# Side-chain replacements in a minibinder for an archaeal acylphosphatase

The target is acylphosphatase from a Candidatus Woesearchaeota archaeon, possibly a single domain of it.

Target sequence: MKCTHLIVSGRVQGVFFRANVRDKALQLRLKGYAKNLESGDVEVVAEGDEKKINELVDFIKKGPGIASVTGVQVKHKEPESFKNFEVRR

Starting binder sequence: QSKSLLEKLREILRILRKNNDDDKFIKMKDQIRDPNVKTVTVRVDGRTFSLSKDELVRNKDKLIEEAESQAKTEEDKGLAEFLKMLLRQ

Predicted structure:
């Protein structure tokens, strides 16, 4: 089990980005959350299989839906044992 | 009436984007995908929208085509993508 912390920059708020990330994460059986930051970025925490986390990161980099992703900062994080994947406020 | 339905969807989109309301978008998708649901209900800004699921699913390609063909503003362009995210799986 791995846990990854992402800061996603671009046109990522007001474009259902968090909803699209949640939908993909659930398909990949990942846990964690997606949260809008005051900076205009989105924070994503994904926990689960490393290969599936990499698939989620690739999905995010493409800019799902009407989102436009210009940057992704990636850090490793200690697992928190999340129970679901949620859109967090 | 697909024009009336499209106008309702455009208003829903406008409100959901204004409010960063990914949760309501997720609830709409969940209702569409639930085989037991007949009516998609959205409550936003004190308003309630009720949409026939059968009309949405039966007319999905037509609604998307109408949104694409009638796009004259950035708001109109976003409607087609919203419908794709909502109705295509």
């Amino acid at each position: 089990m791995k846990c990854t912390h992402l800061i996603v920059s671009g046109r990522v708020q007001g474009v259902f980005f968090r909803a699209n990330v949640r939908d993909k994460a659930l398909q990949l059986r990942l846990k964690g959350y997606a949260k809008n930051l005051e900076s205009g970025d989105v924070e994503v925490v994904a926990e689960g299989d490393e290969k599936k986390i990499n698939e989620l990161v690739d999905f995010i980099k493409k800019g799902p839906g009407i989102a436009s992703v210009t940057g992704v900062q990636v850090k490793h994080k200690e697992p928190e044992s999340f129970k679901n994947f949620e859109v967090r406020r | 009436q697909s024009k009336s339905l499209l106008e309702k969807l455009r208003e829903i989109l406008r409100i959901l984007r204004k409010n960063n309301d990914d949760d309501k978008f997720i609830k709409m998708k969940d209702q569409i995908r639930d085989p037991n649901v007949k009516t998609v209900t959205v409550r936003v800004d004190g308003r309630t929208f009720s949409l026939s699921k059968d009309e949405l699913v039966r007319n999905k390609d037509k609604l998307i085509e109408e949104a694409e063909s009638q796009a004259k503003t950035e708001e109109d362009k976003g409607l087609a993508e919203f419908l794709k995210m909502l109705l295509r799986q």

All structures and binding outcomes described here are computational predictions, and none has been measured.

## 1. D22N and F82M

Binder D22, in helix 2, lies against target F16, R18 and A19, forming a salt bridge with R18 and hydrogen bonds to the R18 and A19 backbone. Binder F82, in helix 4, touches target F16. Predicted affinity decreases sharply, and the starting design is retained. The variant cannot be placed reliably on the target; losing either the charge or the aromatic ring could be responsible.

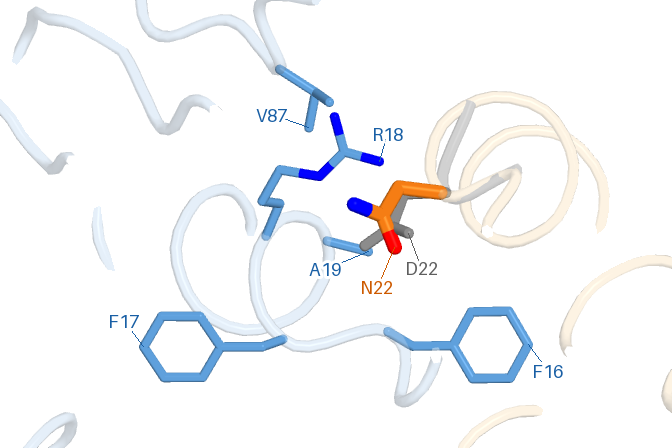
D22N overlaid on the earlier design's pose near target F16, R18 and A19, with the old side chain gray, the new one orange and target residues blue. These views use one predicted model apiece and draw its polar contacts as dashes; the text goes by what most predictions agree on, which may be fewer bonds.

## 2. K18R, I26V and R43T

Binder I26 rests against target A19 and R22, while binder K18 and R43 make no lasting contact. These replacements are expected to reduce affinity and are dropped. V26 keeps the same partners, binder D30 gains a salt bridge with target R22, and binder M85 leaves target G65. The contacts offer no clear explanation.

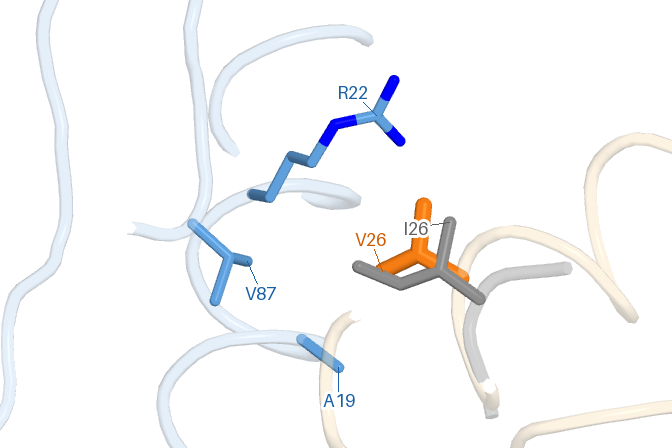
I26V beside target A19, R22 and V87.

## 3. F25I, K29P and Q89M

Binder F25 touches target F16 and A19, K29 forms a salt bridge with target D23, and Q89 grazes that aspartate. Predicted affinity decreases, so the starting design stays. I25 misses A19, P29 and M89 make no stable contact, and binder L16 and R17 lose target F16. Proline, which lacks a backbone hydrogen-bond donor, may distort helix 2.

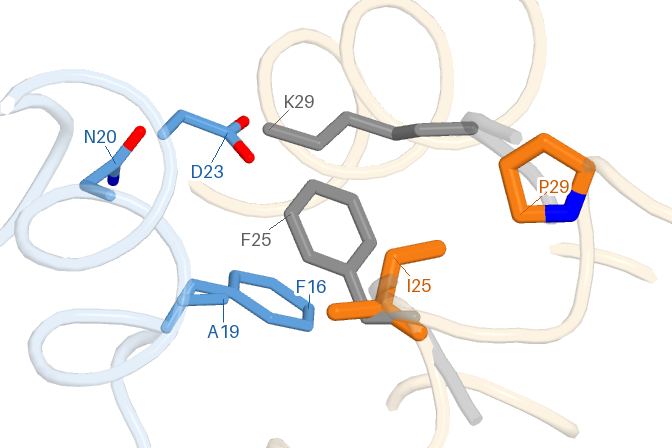
F25I and K29P with target F16, A19, N20 and D23.

## 4. R17S and F25M

Binder R17, in helix 1, touches target F16 and hydrogen-bonds to the G14 backbone, but sits near the like charge of target R11. Binder F25 contacts target F16 and A19. Predicted affinity is essentially unchanged, and neither replacement is kept. S17 retains only the hydrogen bond, M25 touches only F16, and binder E74 pairs with target R11. Better electrostatics may offset lost packing.

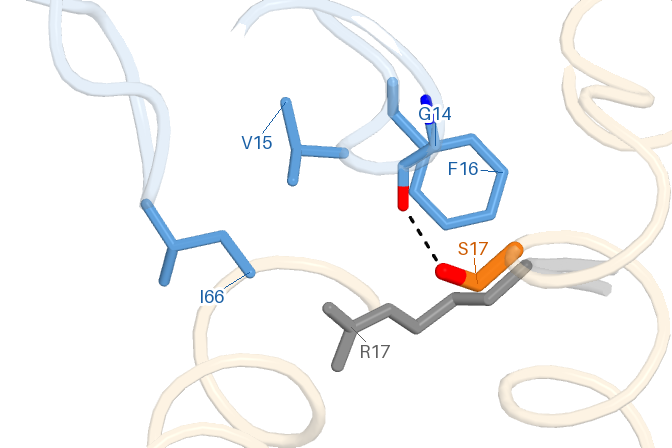
R17S with target G14, V15, F16 and I66.

## 5. L13M and R17H

Binder L13 and R17 both lie against target F16. The variant is expected to reduce affinity and is set aside. M13 only brushes the ring, while H17 touches it but loses the hydrogen bond to target G14. Looser coverage of F16 is a possible cause.

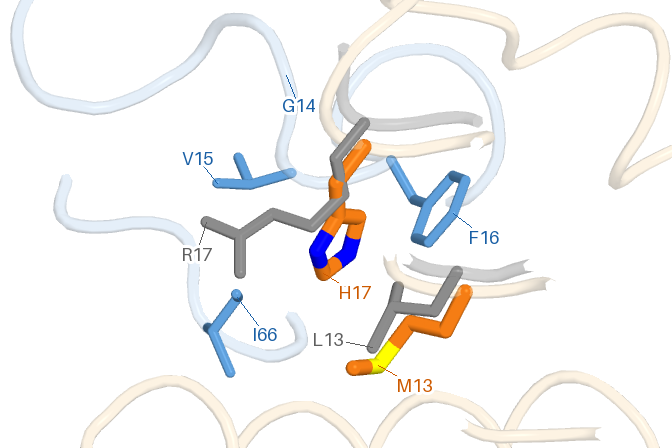
R17H and L13M around target G14, V15, F16 and I66.

## 6. R17M and L51F

Binder R17 contacts target G14 and F16 near R11, whereas binder L51, in strand 2, lies off the interface. Predicted affinity increases, making this the best design so far. M17 gives up the hydrogen bond but touches target F16 and I66, and F51 makes no lasting contact. An uncharged, flexible side chain plausibly suits this hydrophobic patch beside R11, although F51 could contribute through the fold.

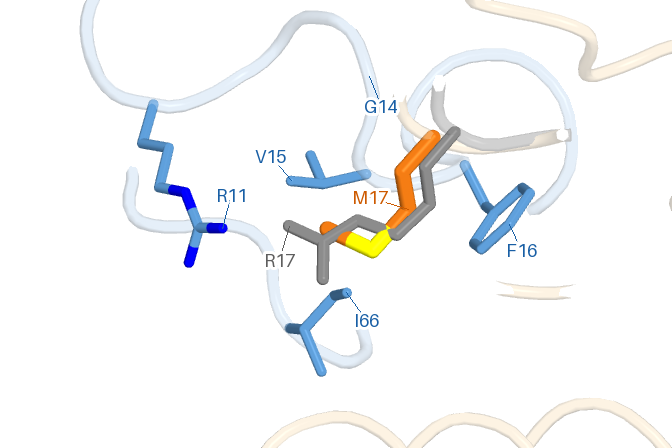
R17M among target R11, G14, V15, F16 and I66.

## 7. D23L and E81D

Binder D23 forms a salt bridge with target R89, and binder E81 rests against target I66. Together the replacements are expected to reduce affinity, and neither is carried forward. L23 touches target V87 and R89, while D81 still reaches I66. Nonpolar contact may be a poor substitute for the charge pair.

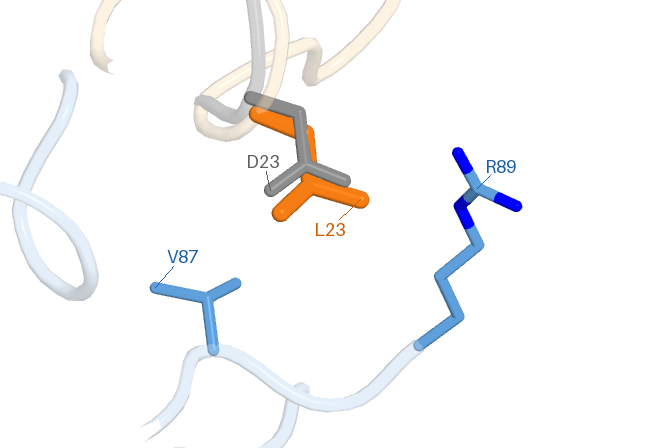
D23L beside target V87 and R89.

## 8. M17Y and E81Y

Binder M17 touches target F16 and I66, and binder E81 also meets I66. A large decrease in predicted affinity rules this variant out. Y17 trades F16 for target V15, and Y81 moves to target G65 and hydrogen-bonds to target N20. Binder L13 also loses F16, suggesting that the bulky rings disturb the packing around it.

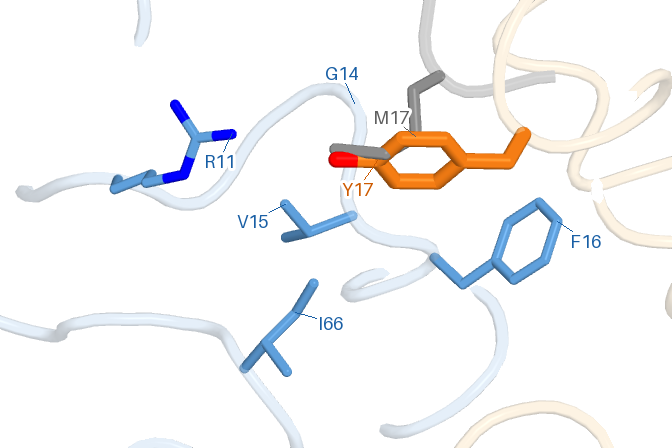
M17Y with target R11, G14, V15, F16 and I66.

## 9. R33Y and M85K

Here binder R33 only grazes target D23, while binder M85 lies against target F16 and G65. The pair is expected to reduce affinity greatly and is discarded. Y33 makes no stable contact, and K85 merely brushes target N20. Lysine probably suits this partly nonpolar site badly, since its charge is costly to bury.

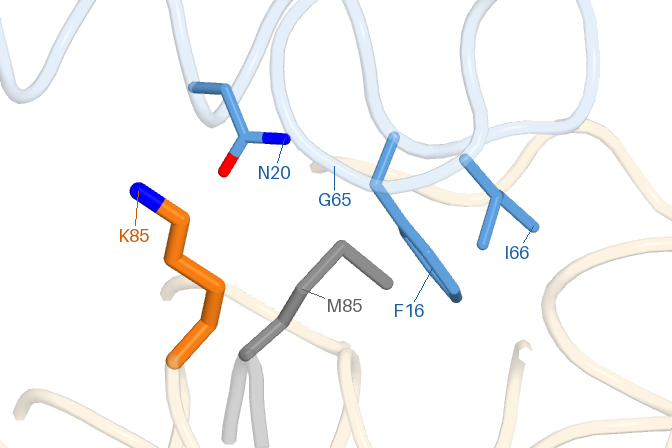
M85K near target F16, N20, G65 and I66.

## 10. L16Y, N20K and R33M

Binder L16 touches target F16, and R33 grazes target D23. Binder N20, in the loop before helix 2, hydrogen-bonds to the target G14 backbone and, through its own backbone, to target R18. Predicted affinity decreases steeply, leaving variant 6 in place. Y16 keeps F16 and M33 has no partner, while K20 loses its hydrogen bonds. Binder D22 also loses its bonds to the target R18 and A19 backbone, so disruption of this polar network is a likely cause.

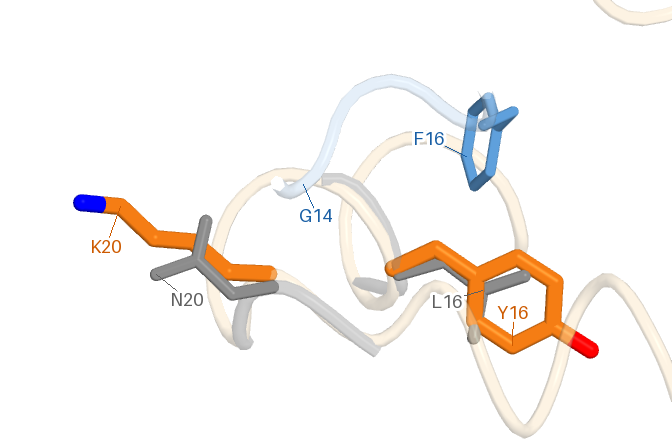
N20K and L16Y near target G14 and F16, with the old binder overlaid on the new pose.

## 11. D23K and I26E

Binder D23 pairs with target R89, and binder I26 contacts target A19 and R22. This variant is expected to reduce affinity severely and is not kept. No dependable pose emerges. Lysine might repel R89, and glutamate might be poorly accommodated against A19.

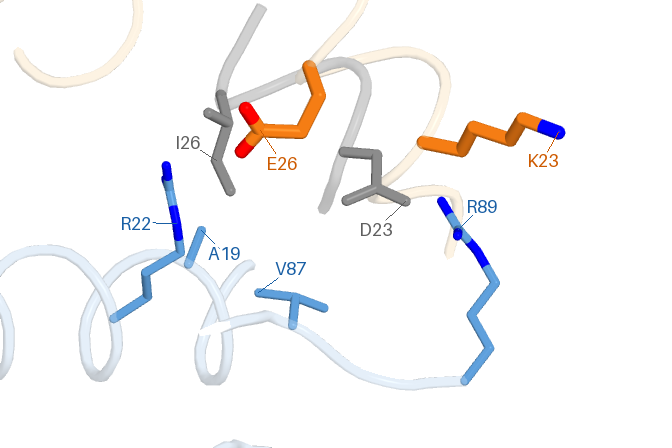
I26E and D23K with target A19, R22, V87 and R89.

## 12. M17L, K29A and E81D

Binder M17 touches target F16 and I66, K29 pairs with target D23, and E81 meets I66. Predicted affinity decreases substantially, and the replacements are dropped. L17 keeps methionine's partners, A29 loses contact, and D81 moves to target G65. The binder shifts, and its N20 and D22 lose hydrogen bonds to target G14 and R18, which may explain the decrease.

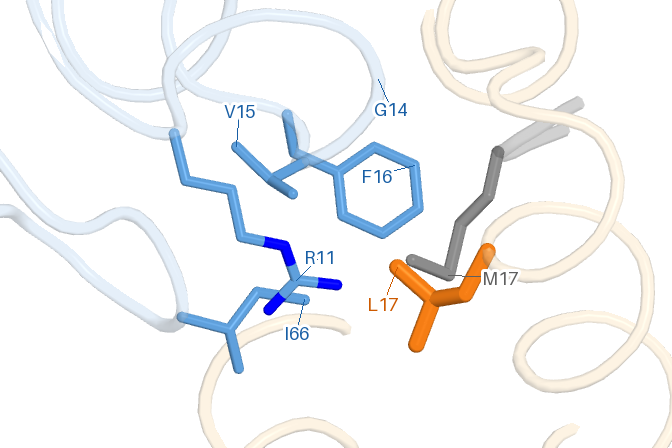
M17L among target R11, G14, V15, F16 and I66.

## 13. D23E and L83V

Binder D23 forms a salt bridge with target R89, while binder L83, in helix 4, has no regular target partner. The replacements are expected to enhance affinity, and both enter the best design so far. E23 preserves the bridge, V83 stays off the interface, and binder R33 regains a salt bridge with target D23. The longer acid may pair more comfortably, though an indirect effect of V83 is also possible.

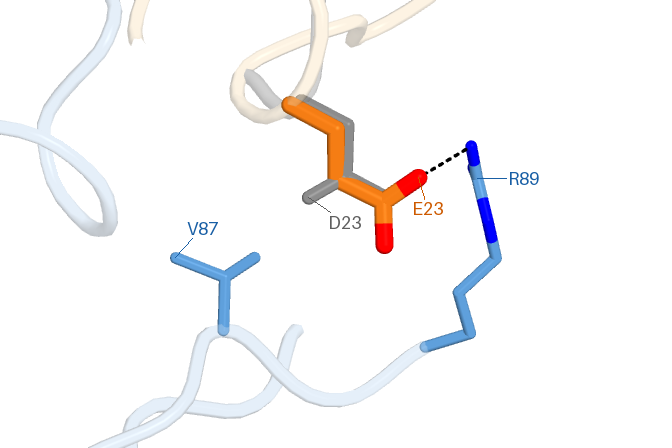
D23E beside target V87 and R89.

## 14. I15R and S69K

Neither binder I15, in helix 1, nor S69, in helix 3, consistently touches the target. Predicted affinity stays about level, and variant 13 is retained. The new side chains also lie off the interface, which probably explains the neutral result.

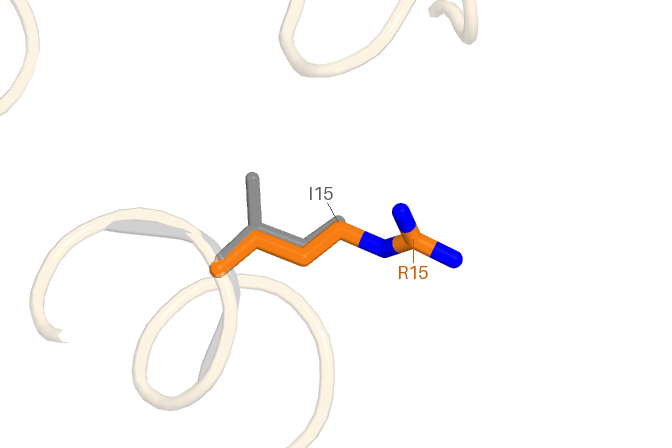
I15R, with no target residue close enough to be drawn.

## 15. I26V, K29M and M85L

Binder I26 touches target A19 and R22, K29 pairs with target D23, and M85 contacts target F16 and G65. Predicted affinity increases, and this becomes the best design so far. V26 keeps its partners, M29 lies against target D23, and L85 moves to target A19, N20 and D23. Binder D22 and E23 reach target V87 and binder D30 pairs with target R22, while binder M17 and E81 leave target I66. A closer fit along the target helix may underlie the gain. I26V also appears in the unfavorable variant 2, so its own effect is unresolved.

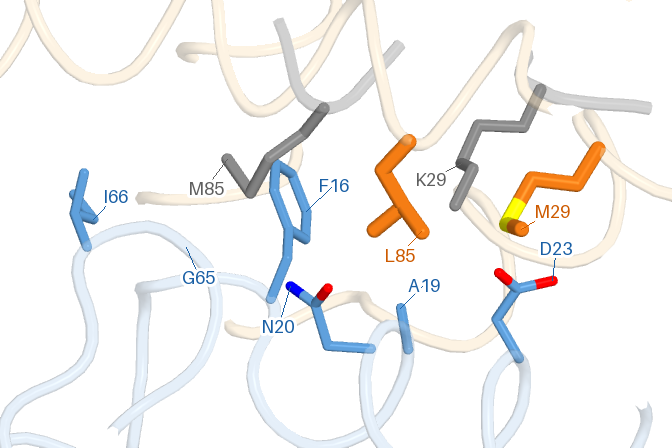
M85L and K29M with target F16, A19, N20, D23, G65 and I66.

## 16. E74L and L85A

Binder E74 now forms a salt bridge with target R11, and binder L85 contacts target A19, N20 and D23. The variant is expected to reduce affinity markedly and is rejected. L74 touches R11 and target I66 without a charge pair, and A85 only skims N20. Binder F82 loses target V15 and I66, and binder R88 loses target Q27, suggesting that helix 4 sits less snugly.

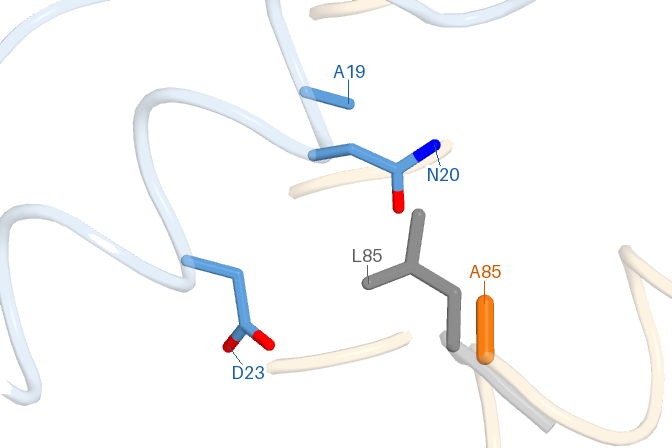
L85A near target A19, N20 and D23.

## What the predictions favor

Variant 15 is the best overall, with a confidently modelled interface and far higher predicted affinity than the starting design. It carries R17M, D23E, I26V, K29M, L51F, L83V and M85L.

Final binder sequence: QSKSLLEKLREILRILMKNNDDEKFVKMMDQIRDPNVKTVTVRVDGRTFSFSKDELVRNKDKLIEEAESQAKTEEDKGLAEFVKLLLRQ

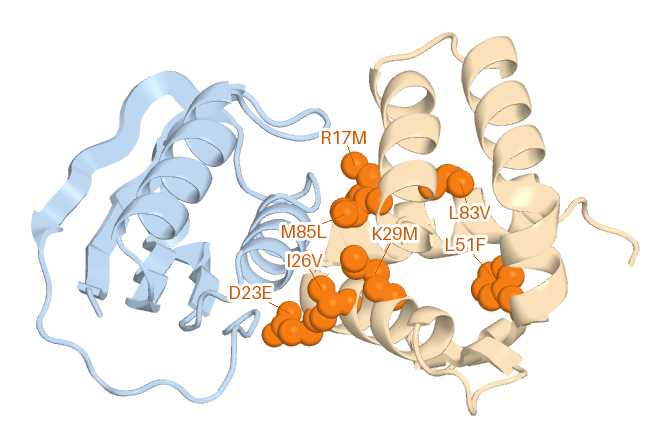
The final complex, with the target pale blue, the binder pale orange and side chains that differ from the start as orange spheres.

Because every variant combines replacements, preferences at single positions remain inferences. The predictions favor hydrophobic coverage of target F16 by binder L13, L16, M17, F25 and F82. Along the target helix, they favor moderately sized nonpolar side chains at binder positions 26, 29 and 85.

Beside this core, binder N20 and D22 hydrogen-bond to target G14, R18 and A19, and every variant that replaces either has much lower predicted affinity. Binder acids D22, E23, D30 and E74 meet target arginines R18, R89, R22 and R11, respectively, while binder R33 and R88 pair with target D23.

The predictions disfavor variants that remove the acid at binder position 22, 23 or 74, put rings at 17, introduce proline or alanine at 29, or place lysine or alanine at 85. The preferred design combines close nonpolar packing with an intact hydrogen-bond network and complementary charges.